Biochemist: How does a helical binder grip a surface that mixes greasy side chains with charges and exposed backbone? That is the problem posed by this site on the Bola-like protein from Malassezia.

The target sequence is: MRVPAILFRAPLVRAPARAFSTSMHVRTEAVTAEEKQGRIISILKAKFAPTDLQVEDISGGCGAFFAIMLTSHAFQGKSTIQAHRMVNKEIKDVIDDIHGLQLKTAAAPE

The starting minibinder, 81 residues long, is: GDDDDDDDDDEEEDYIDYLENLLHDLKKKIEEAKRKGGGGSEEARRRIRLLLRQYRLQKEQYDELKPEFREKLARKKRRKQ

Co-folded model of the target and the binder:
């Protein structure tokens, strides 16, 4: 009473029993705005140990433009441009897909 | 010490140039969106508004940084003379 048509399902190998290609590498398929924000927060915390940190997607959820505000002792004695460059350098891998970035840096009180 | 600032100026100038290129690219995207979205669809208008906001915010940052960089260069000139 079993279905003999199963014998023609030899292409079980083609049924990609492991999954379709779209699902095999999902962890890097798309980076959401939330994932970009989390990456930026993690990097900035590790590198600058900020006393105040805010990261916001201001592109309407597209992850294309972020506003970052951070206060850190690492910026003592740095010009605004130097501080901004320091931040940009550390998050460069994340911002490759970002079309704009607003930075506000401040040196933590001595 | 002041001579070492010349290397920092190259890196800062590169960052200023990066911001200028970004503003240029945003301006081009705004013009393209106006041409393509001139039909007045809500999606097209929303895209233009987002691009304008991005441009304004980036321009504001650039306007803060450029004078600071120029002042630093002017101080170096006074010291070298």
């Amino acid at each position: 009473m079993r279905v003999p048509a199963i014998l023609f399902r030899a292409p079980l190998v083609r049924a990609p029993a492991r999954a379709f290609s779209t699902s095999m590498h999902v962890r890097t398929e798309a980076v959401t705005a939330e994932e970009k924000q989390g990456r930026i927060i993690s990097i900035l915390k590790a590198k600058f140990a900020p006393t105040d940190l805010q990261v916001e997607d201001i592109s309407g959820g597209c992850g294309a433009f972020f506003a970052i505000m951070l206060t850190s002792h690492a910026f003592q004695g740095k010009s605004t441009i130097q501080a901004h460059r320091m931040v940009n350098k550390e998050i460069k891998d994340v911002i490759d897909d970002i079309h704009g970035l607003q930075l506000k840096t401040a040196a933590a009180p001595e | 010490g002041d001579d070492d600032d010349d290397d920092d100026d190259d890196e800062e100038e590169d960052y200023i140039d990066y911001l200028e290129n970004l503003l240029h690219d945003l301006k081009k995207k705004i013009e393209e969106a106006k041409r393509k979205g001139g039909g007045g669809s809500e999606e097209a208008r929303r895209r233009i508004r987002l691009l304008l906001r991005q441009y304004r915010l980036q321009k504001e940052q650039y306007d803060e940084l450029k004078p600071e960089f120029r002042e630093k260069l002017a101080r170096k000139k006074r010291r070298k003379q």

Structural biologist: The structures here are computed rather than measured, so every effect on binding is a prediction too. Residues belong to the binder unless we assign them to the target, and each step builds on the incumbent, the best design so far.

Biochemist: We begin with p.Leu57Tyr and p.Gln61Thr, in helix 2. Leu57 rests on target Phe65 and Gln102; Gln61 meets target His84 and Gln102 and hydrogen-bonds to the target's Leu103 backbone. Is the pair expected to increase affinity?

Structural biologist: No change is expected, so the incumbent stays. Tyr57 adds target Ile58, while Thr61 loses the hydrogen bond. Gain and loss may cancel.

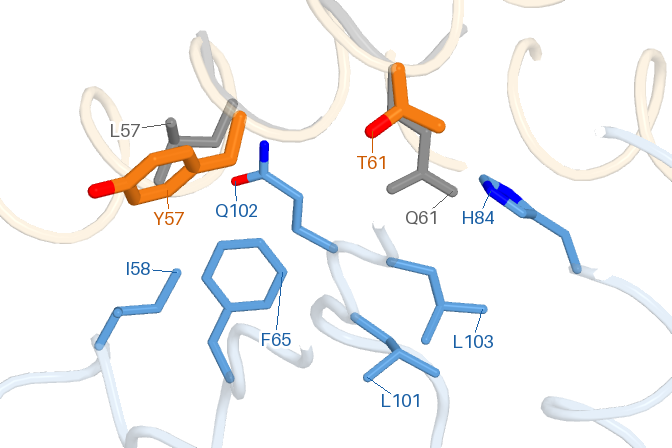
Mutations p.Leu57Tyr and p.Gln61Thr, with old side chains gray, new ones orange, and target residues, including Phe65 and Gln102, blue. In every panel, a dashed line is a polar contact in that particular model; only those that persist from model to model count as bonds in the text.

Biochemist: Next, p.Leu57Tyr comes with p.Gln61Asn and p.Gln54Trp. Gln54 lies against target Phe65. Does this variant bind more tightly than the incumbent?

Structural biologist: No, predicted binding is weaker. No reliable pose emerges, so crowding by the two aromatic rings is only a guess.

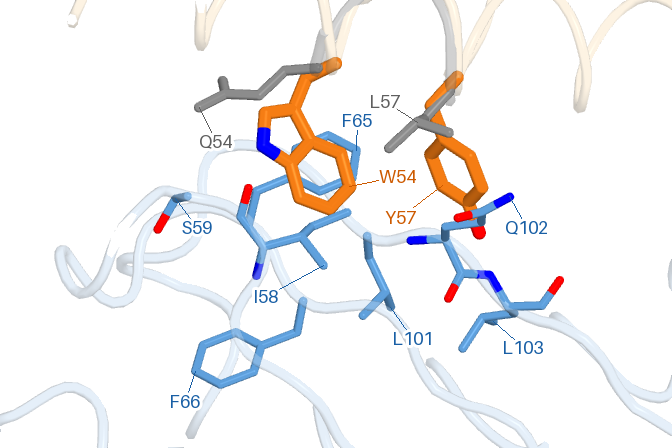
Mutations p.Gln54Trp and p.Leu57Tyr overlaid on the earlier pose, near target Ile58 and Phe65.

Biochemist: Glu12, in helix 1, hydrogen-bonds to target Ser79 and Gln82, and Gln58 to the target's Leu101 backbone. What's the binding outcome of p.Glu12Asp with p.Gln58Met?

Structural biologist: A large predicted improvement, and both carry forward. Asp12 forms a salt bridge with target Arg85, while Met58 settles against target Phe65, Leu101 and Gln102. Charge pairing and hydrophobic packing could each contribute.

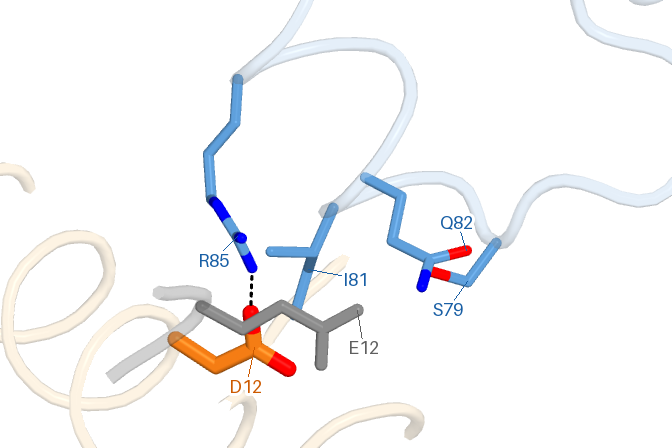
Mutation p.Glu12Asp with target Ser79, Ile81, Gln82 and Arg85.

Biochemist: Now p.Glu11Lys, p.Asp25Tyr and p.Gln54Ile. Glu11 pairs with target Arg85, Asp25 has no steady partner, and Gln54 now hydrogen-bonds to the target's Ile58 backbone. Do these strengthen the hold?

Structural biologist: Yes, modelled binding strengthens, giving a new incumbent. Ile54 lies against target Ile58, Ser59 and Phe65, Tyr25 stays free, and Tyr18 gains a hydrogen bond to the target's His99 backbone. The gains may outweigh repulsion between Lys11 and target Arg85.

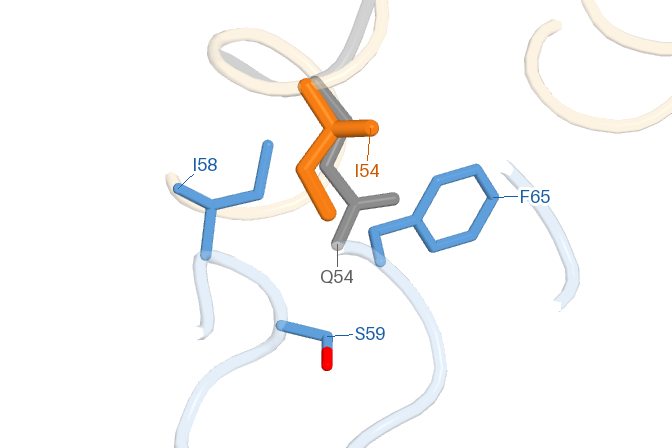
Mutation p.Gln54Ile near target Ile58, Ser59 and Phe65, with the old binder overlaid on the new pose.

Biochemist: Asp17 has no steady target contact, and Leu57 touches target Gln102. Are p.Asp17Trp and p.Leu57Thr tolerated without loss of affinity?

Structural biologist: No, much predicted affinity is lost. Trp17 finds no partner and Thr57 keeps its contact, but Leu22 leaves target Phe65 and Leu65 leaves target His84. Threonine, being beta-branched, may unsettle the helix.

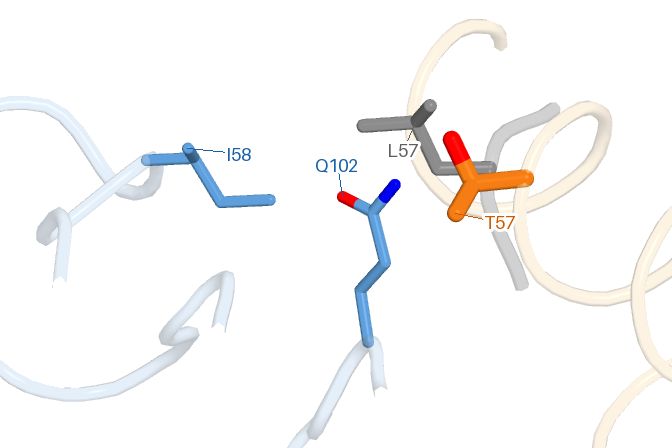
Mutation p.Leu57Thr beside target Ile58 and Gln102.

Biochemist: Take p.Leu57Ile, p.Glu68Asn and p.Phe69Trp. Besides Leu57 on target Gln102, Glu68 grazes target Thr80 and Phe69 leans on target Ile81. Is this set neutral for binding?

Structural biologist: No, it's predicted to be highly detrimental. Without a dependable pose, contacts cannot say why.

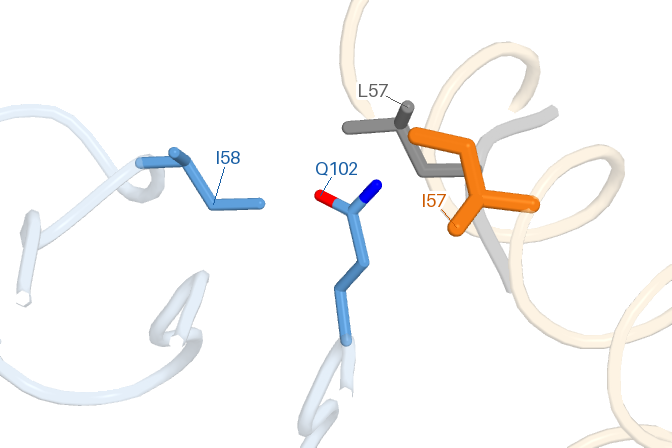
Mutation p.Leu57Ile beside target Ile58 and Gln102.

Biochemist: Leu22 sits against target Phe65 and Leu50 against target Ser59, while Asp17 is free. Are p.Asp17Glu, p.Leu22Gln and p.Leu50Trp expected to increase affinity?

Structural biologist: No, a large decrease is expected. Glu17 stays free and Trp50 keeps target Ser59. Gln22 trades the ring contact for backbone hydrogen bonds to target His99 and Gly100, which may not repay stripping water from its amide.

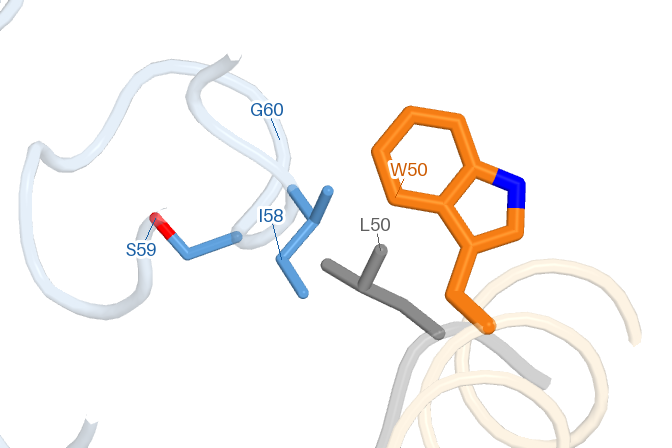
Mutation p.Leu50Trp by target Ile58, Ser59 and Gly60.

Biochemist: Then come p.Tyr15Leu and p.Tyr18Asn. Tyr15 lies on target His84 and Arg85; Tyr18 bonds to the target's His99 backbone. Does this variant bind more tightly than the incumbent?

Structural biologist: No, computed binding is far weaker. The pose shifts, Leu15 keeps only target His84, and Asn18 loses contact. The shorter side chains probably lack the reach.

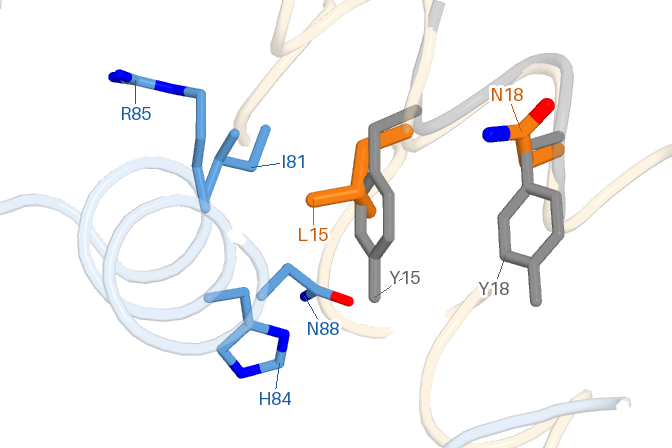
Mutations p.Tyr15Leu and p.Tyr18Asn near target His84 and Arg85, with the old binder overlaid on the new pose.

Biochemist: What's the binding outcome of p.Asp17Ile, at that unpartnered position, with p.Phe69Arg, which replaces the ring on target Ile81?

Structural biologist: No meaningful shift is predicted, and neither is kept. Ile17 is free and Arg69 only brushes target Ile81, suggesting the ring is dispensable.

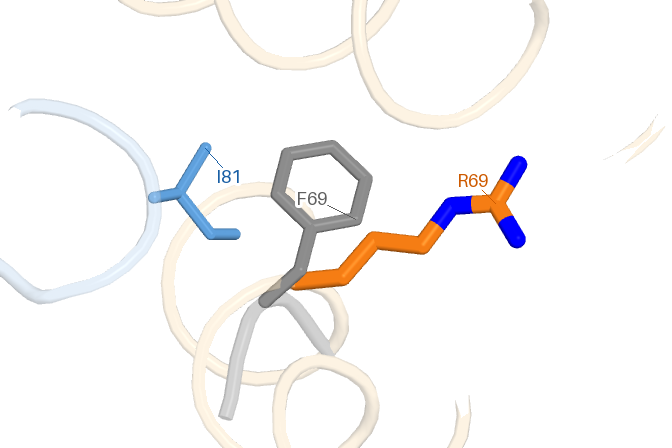
Mutation p.Phe69Arg next to target Ile81.

Biochemist: Tyr15 covers target His84 and Arg85, and Leu50 meets target Ser59. Do p.Tyr15Gln and p.Leu50Ile strengthen the hold?

Structural biologist: No, modelled binding gets much weaker. Ile50 keeps its contact, but Gln15 merely skims the target helix. Losing the broad aromatic face is the likelier cause.

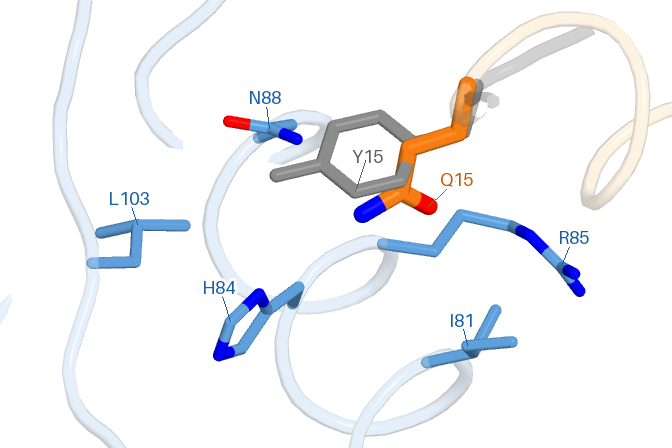
Mutation p.Tyr15Gln facing target Ile81, His84, Arg85 and Asn88.

Biochemist: Asp5 sits in a loop without a steady partner, and Leu50 is on target Ser59. Are p.Asp5Glu and p.Leu50Lys tolerated without loss of affinity?

Structural biologist: Yes, with predicted affinity unchanged, so the incumbent stands. Glu5 is free and Lys50 moves to target Gly60. This target loop seems to accept a flexible, charged neighbor.

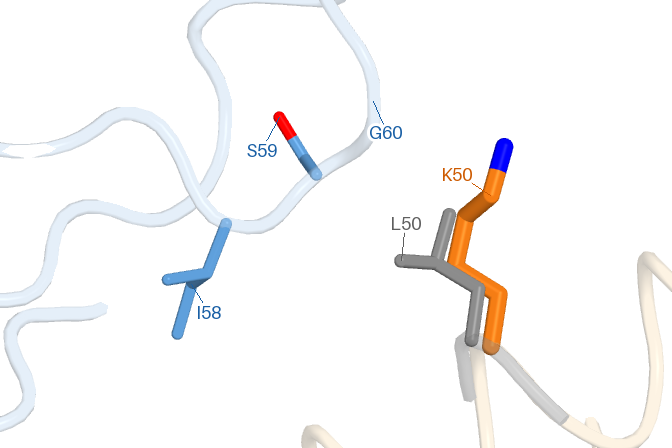
Mutation p.Leu50Lys by target Ile58, Ser59 and Gly60.

Biochemist: Asp8 hydrogen-bonds to target Gln82 and pairs with target Arg85; Met58 rests on target Leu101 and Gln102. Are p.Asp8Glu and p.Met58Gln neutral together?

Structural biologist: No, they're computed to be very detrimental. Glu8 retains only the salt bridge, and Gln58 loses target Leu101. An amide probably suits that leucine less than methionine does, though either mutation could matter.

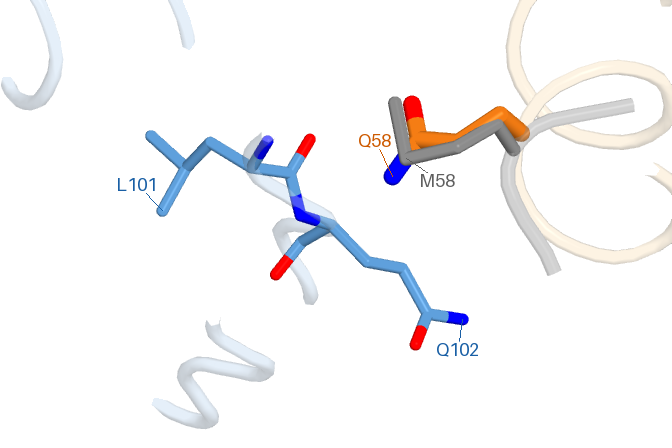
Mutation p.Met58Gln against target Leu101 and Gln102.

Biochemist: Ile16 grazes target Ile81, beside Tyr15 on target His84 and Arg85. Are p.Tyr15Trp and p.Ile16Ser expected to increase affinity?

Structural biologist: No, a steep decrease is expected, with no trustworthy pose. Tryptophan might be too bulky, or serine might weaken the helix.

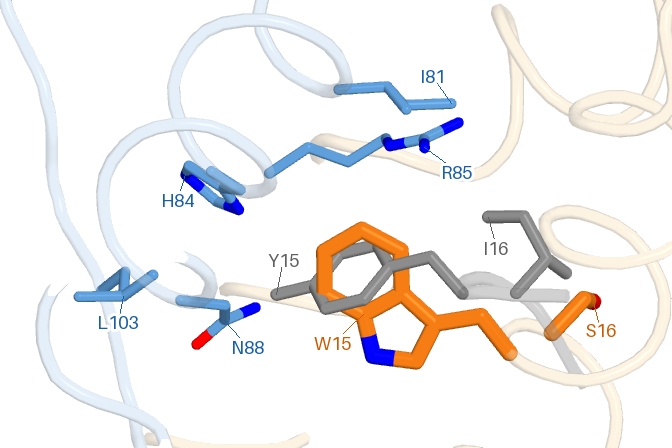
Mutations p.Tyr15Trp and p.Ile16Ser near target Ile81, His84 and Arg85.

Biochemist: Consider p.Asp4Ala, p.Asp12Asn and p.Leu65Ser. Asp4 is free, Asp12 pairs with target Arg85, and Leu65 nestles among target Thr80, Ile81 and His84. Does this variant bind more tightly than the incumbent?

Structural biologist: No, predicted binding is far weaker, and its placement is uncertain. Removing both a charge pair and a hydrophobic contact plausibly explains that.

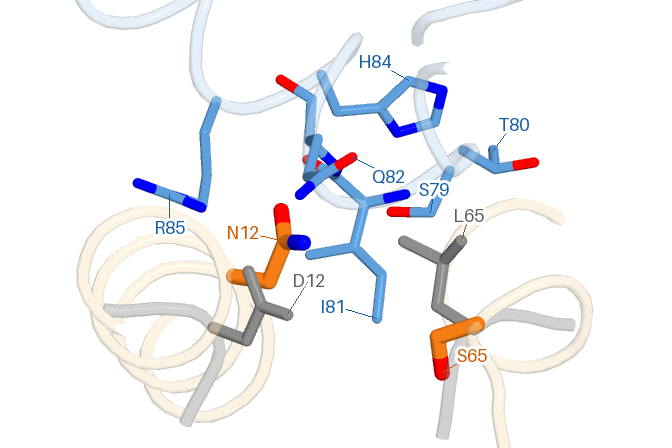
Mutations p.Asp12Asn and p.Leu65Ser overlaid on the earlier pose, near target Ile81, His84 and Arg85.

Biochemist: Asp12 and Tyr15 both engage target Arg85, and Leu50 touches target Ser59. What's the binding outcome of p.Asp12Asn, p.Tyr15Asn and p.Leu50Phe?

Structural biologist: A large predicted reduction, without a credible pose. The grip around target Arg85 may fail, but no single mutation can be blamed.

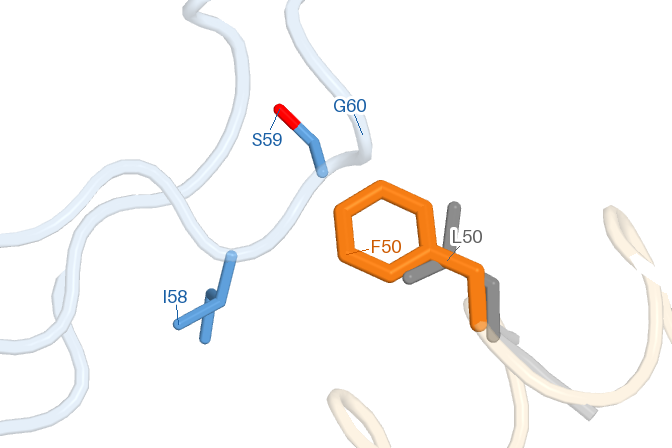
Mutation p.Leu50Phe overlaid on the earlier pose, by target Ile58, Ser59 and Gly60.

Biochemist: Now p.Leu50Phe, at the contact with target Ser59, joins p.Lys72Arg. Lys72 just reaches target Gln82. Do they strengthen the hold?

Structural biologist: No, modelled binding gets much weaker, and no pose is convincing. Since arginine conserves the charge, I suspect the rigid ring at position 50.

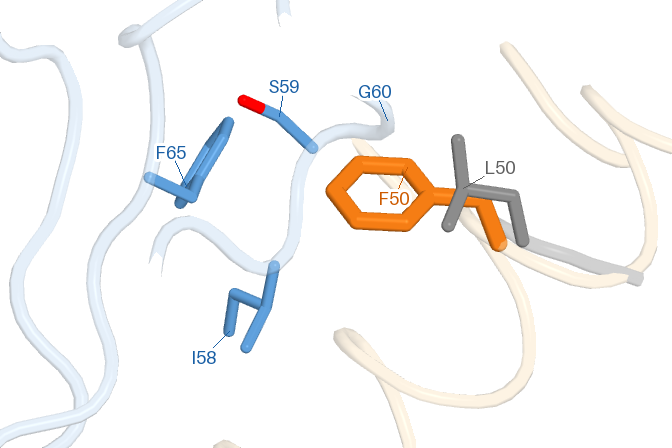
Mutation p.Leu50Phe overlaid on the earlier pose, by target Ser59, Gly60 and Phe65.

Biochemist: At those same positions, facing target Ser59 and Gln82, are p.Leu50Arg and p.Lys72Ile tolerated without loss of affinity?

Structural biologist: Yes, predicted affinity even improves, making this the incumbent. Arg50 spans target Ser59 and Gly60, and Ile72 brushes target Ile81, which Phe69 releases. Glu68 gains a hydrogen bond to target Ser79, and Tyr25 reaches target His99. The benefit may be spread across these adjustments.

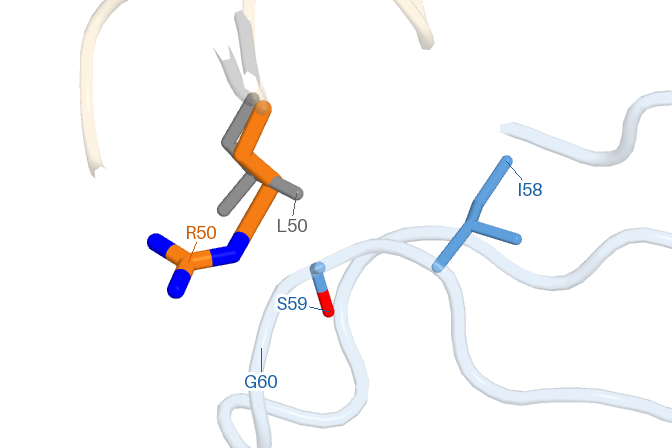
Mutation p.Leu50Arg by target Ile58, Ser59 and Gly60.

Biochemist: Neither Asp5 nor Asp9 contacts the target steadily. Are p.Asp5Glu and p.Asp9Gln neutral for binding?

Structural biologist: No, the pair is predicted to be detrimental and is dropped. The new residues also lack partners, so contacts don't explain it.

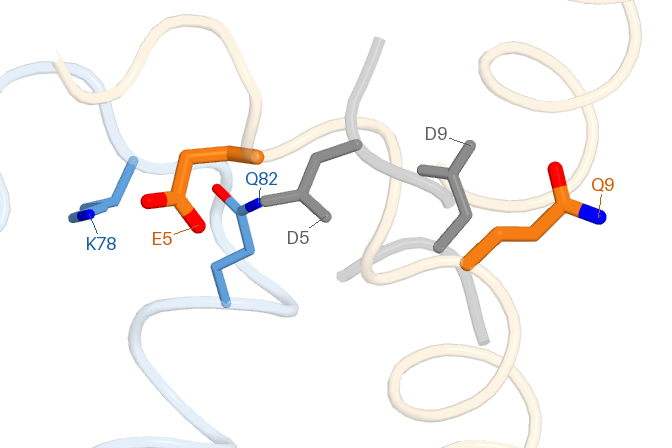
Mutations p.Asp5Glu and p.Asp9Gln with target Lys78 and Gln82, the old binder overlaid on the new pose.

Biochemist: Which design comes out best overall?

Structural biologist: The one carrying p.Glu11Lys, p.Glu12Asp, p.Asp25Tyr, p.Leu50Arg, p.Gln54Ile, p.Gln58Met and p.Lys72Ile. It is predicted to bind far better than the start, with a confidently modelled interface.

Its sequence is: GDDDDDDDDDKDEDYIDYLENLLHYLKKKIEEAKRKGGGGSEEARRRIRRLLRIYRLMKEQYDELKPEFREILARKKRRKQ

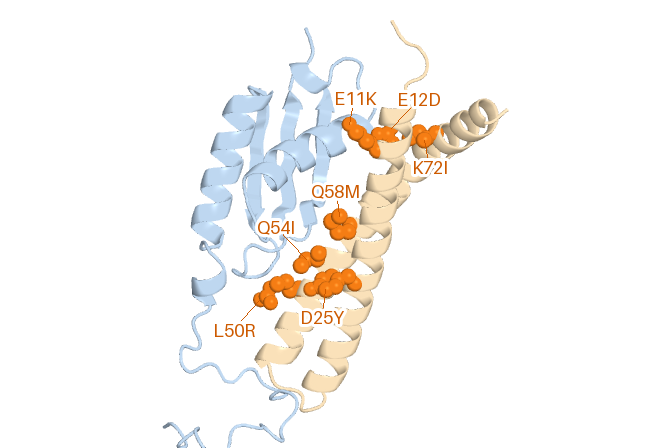
The final complex, with the target pale blue, the binder pale orange, and side chains that differ from the start as orange spheres.

Biochemist: So what does this target want from a binder?

Structural biologist: Mutations come in groups, so individual preferences are inferences. Along the target's helix, the predictions favor acidic Asp12 against target Arg85, Tyr15 across target His84 and Arg85, and hydrophobic Leu65 by target Ile81. Around target Phe65 and Leu101, they favor nonpolar side chains: Leu22, Leu26, Ile54 and Met58, with Leu57 alongside. Polar Tyr18, Gln61 and Glu68 supply hydrogen bonds to the target's backbone, and long, flexible Arg50 suits the loop at target Ser59.

They disfavor combinations that replace Tyr15, neutralize Asp12, put polar residues at binder positions 22, 58 or 65, or place a beta-branched residue at 57 or an aromatic ring at 50.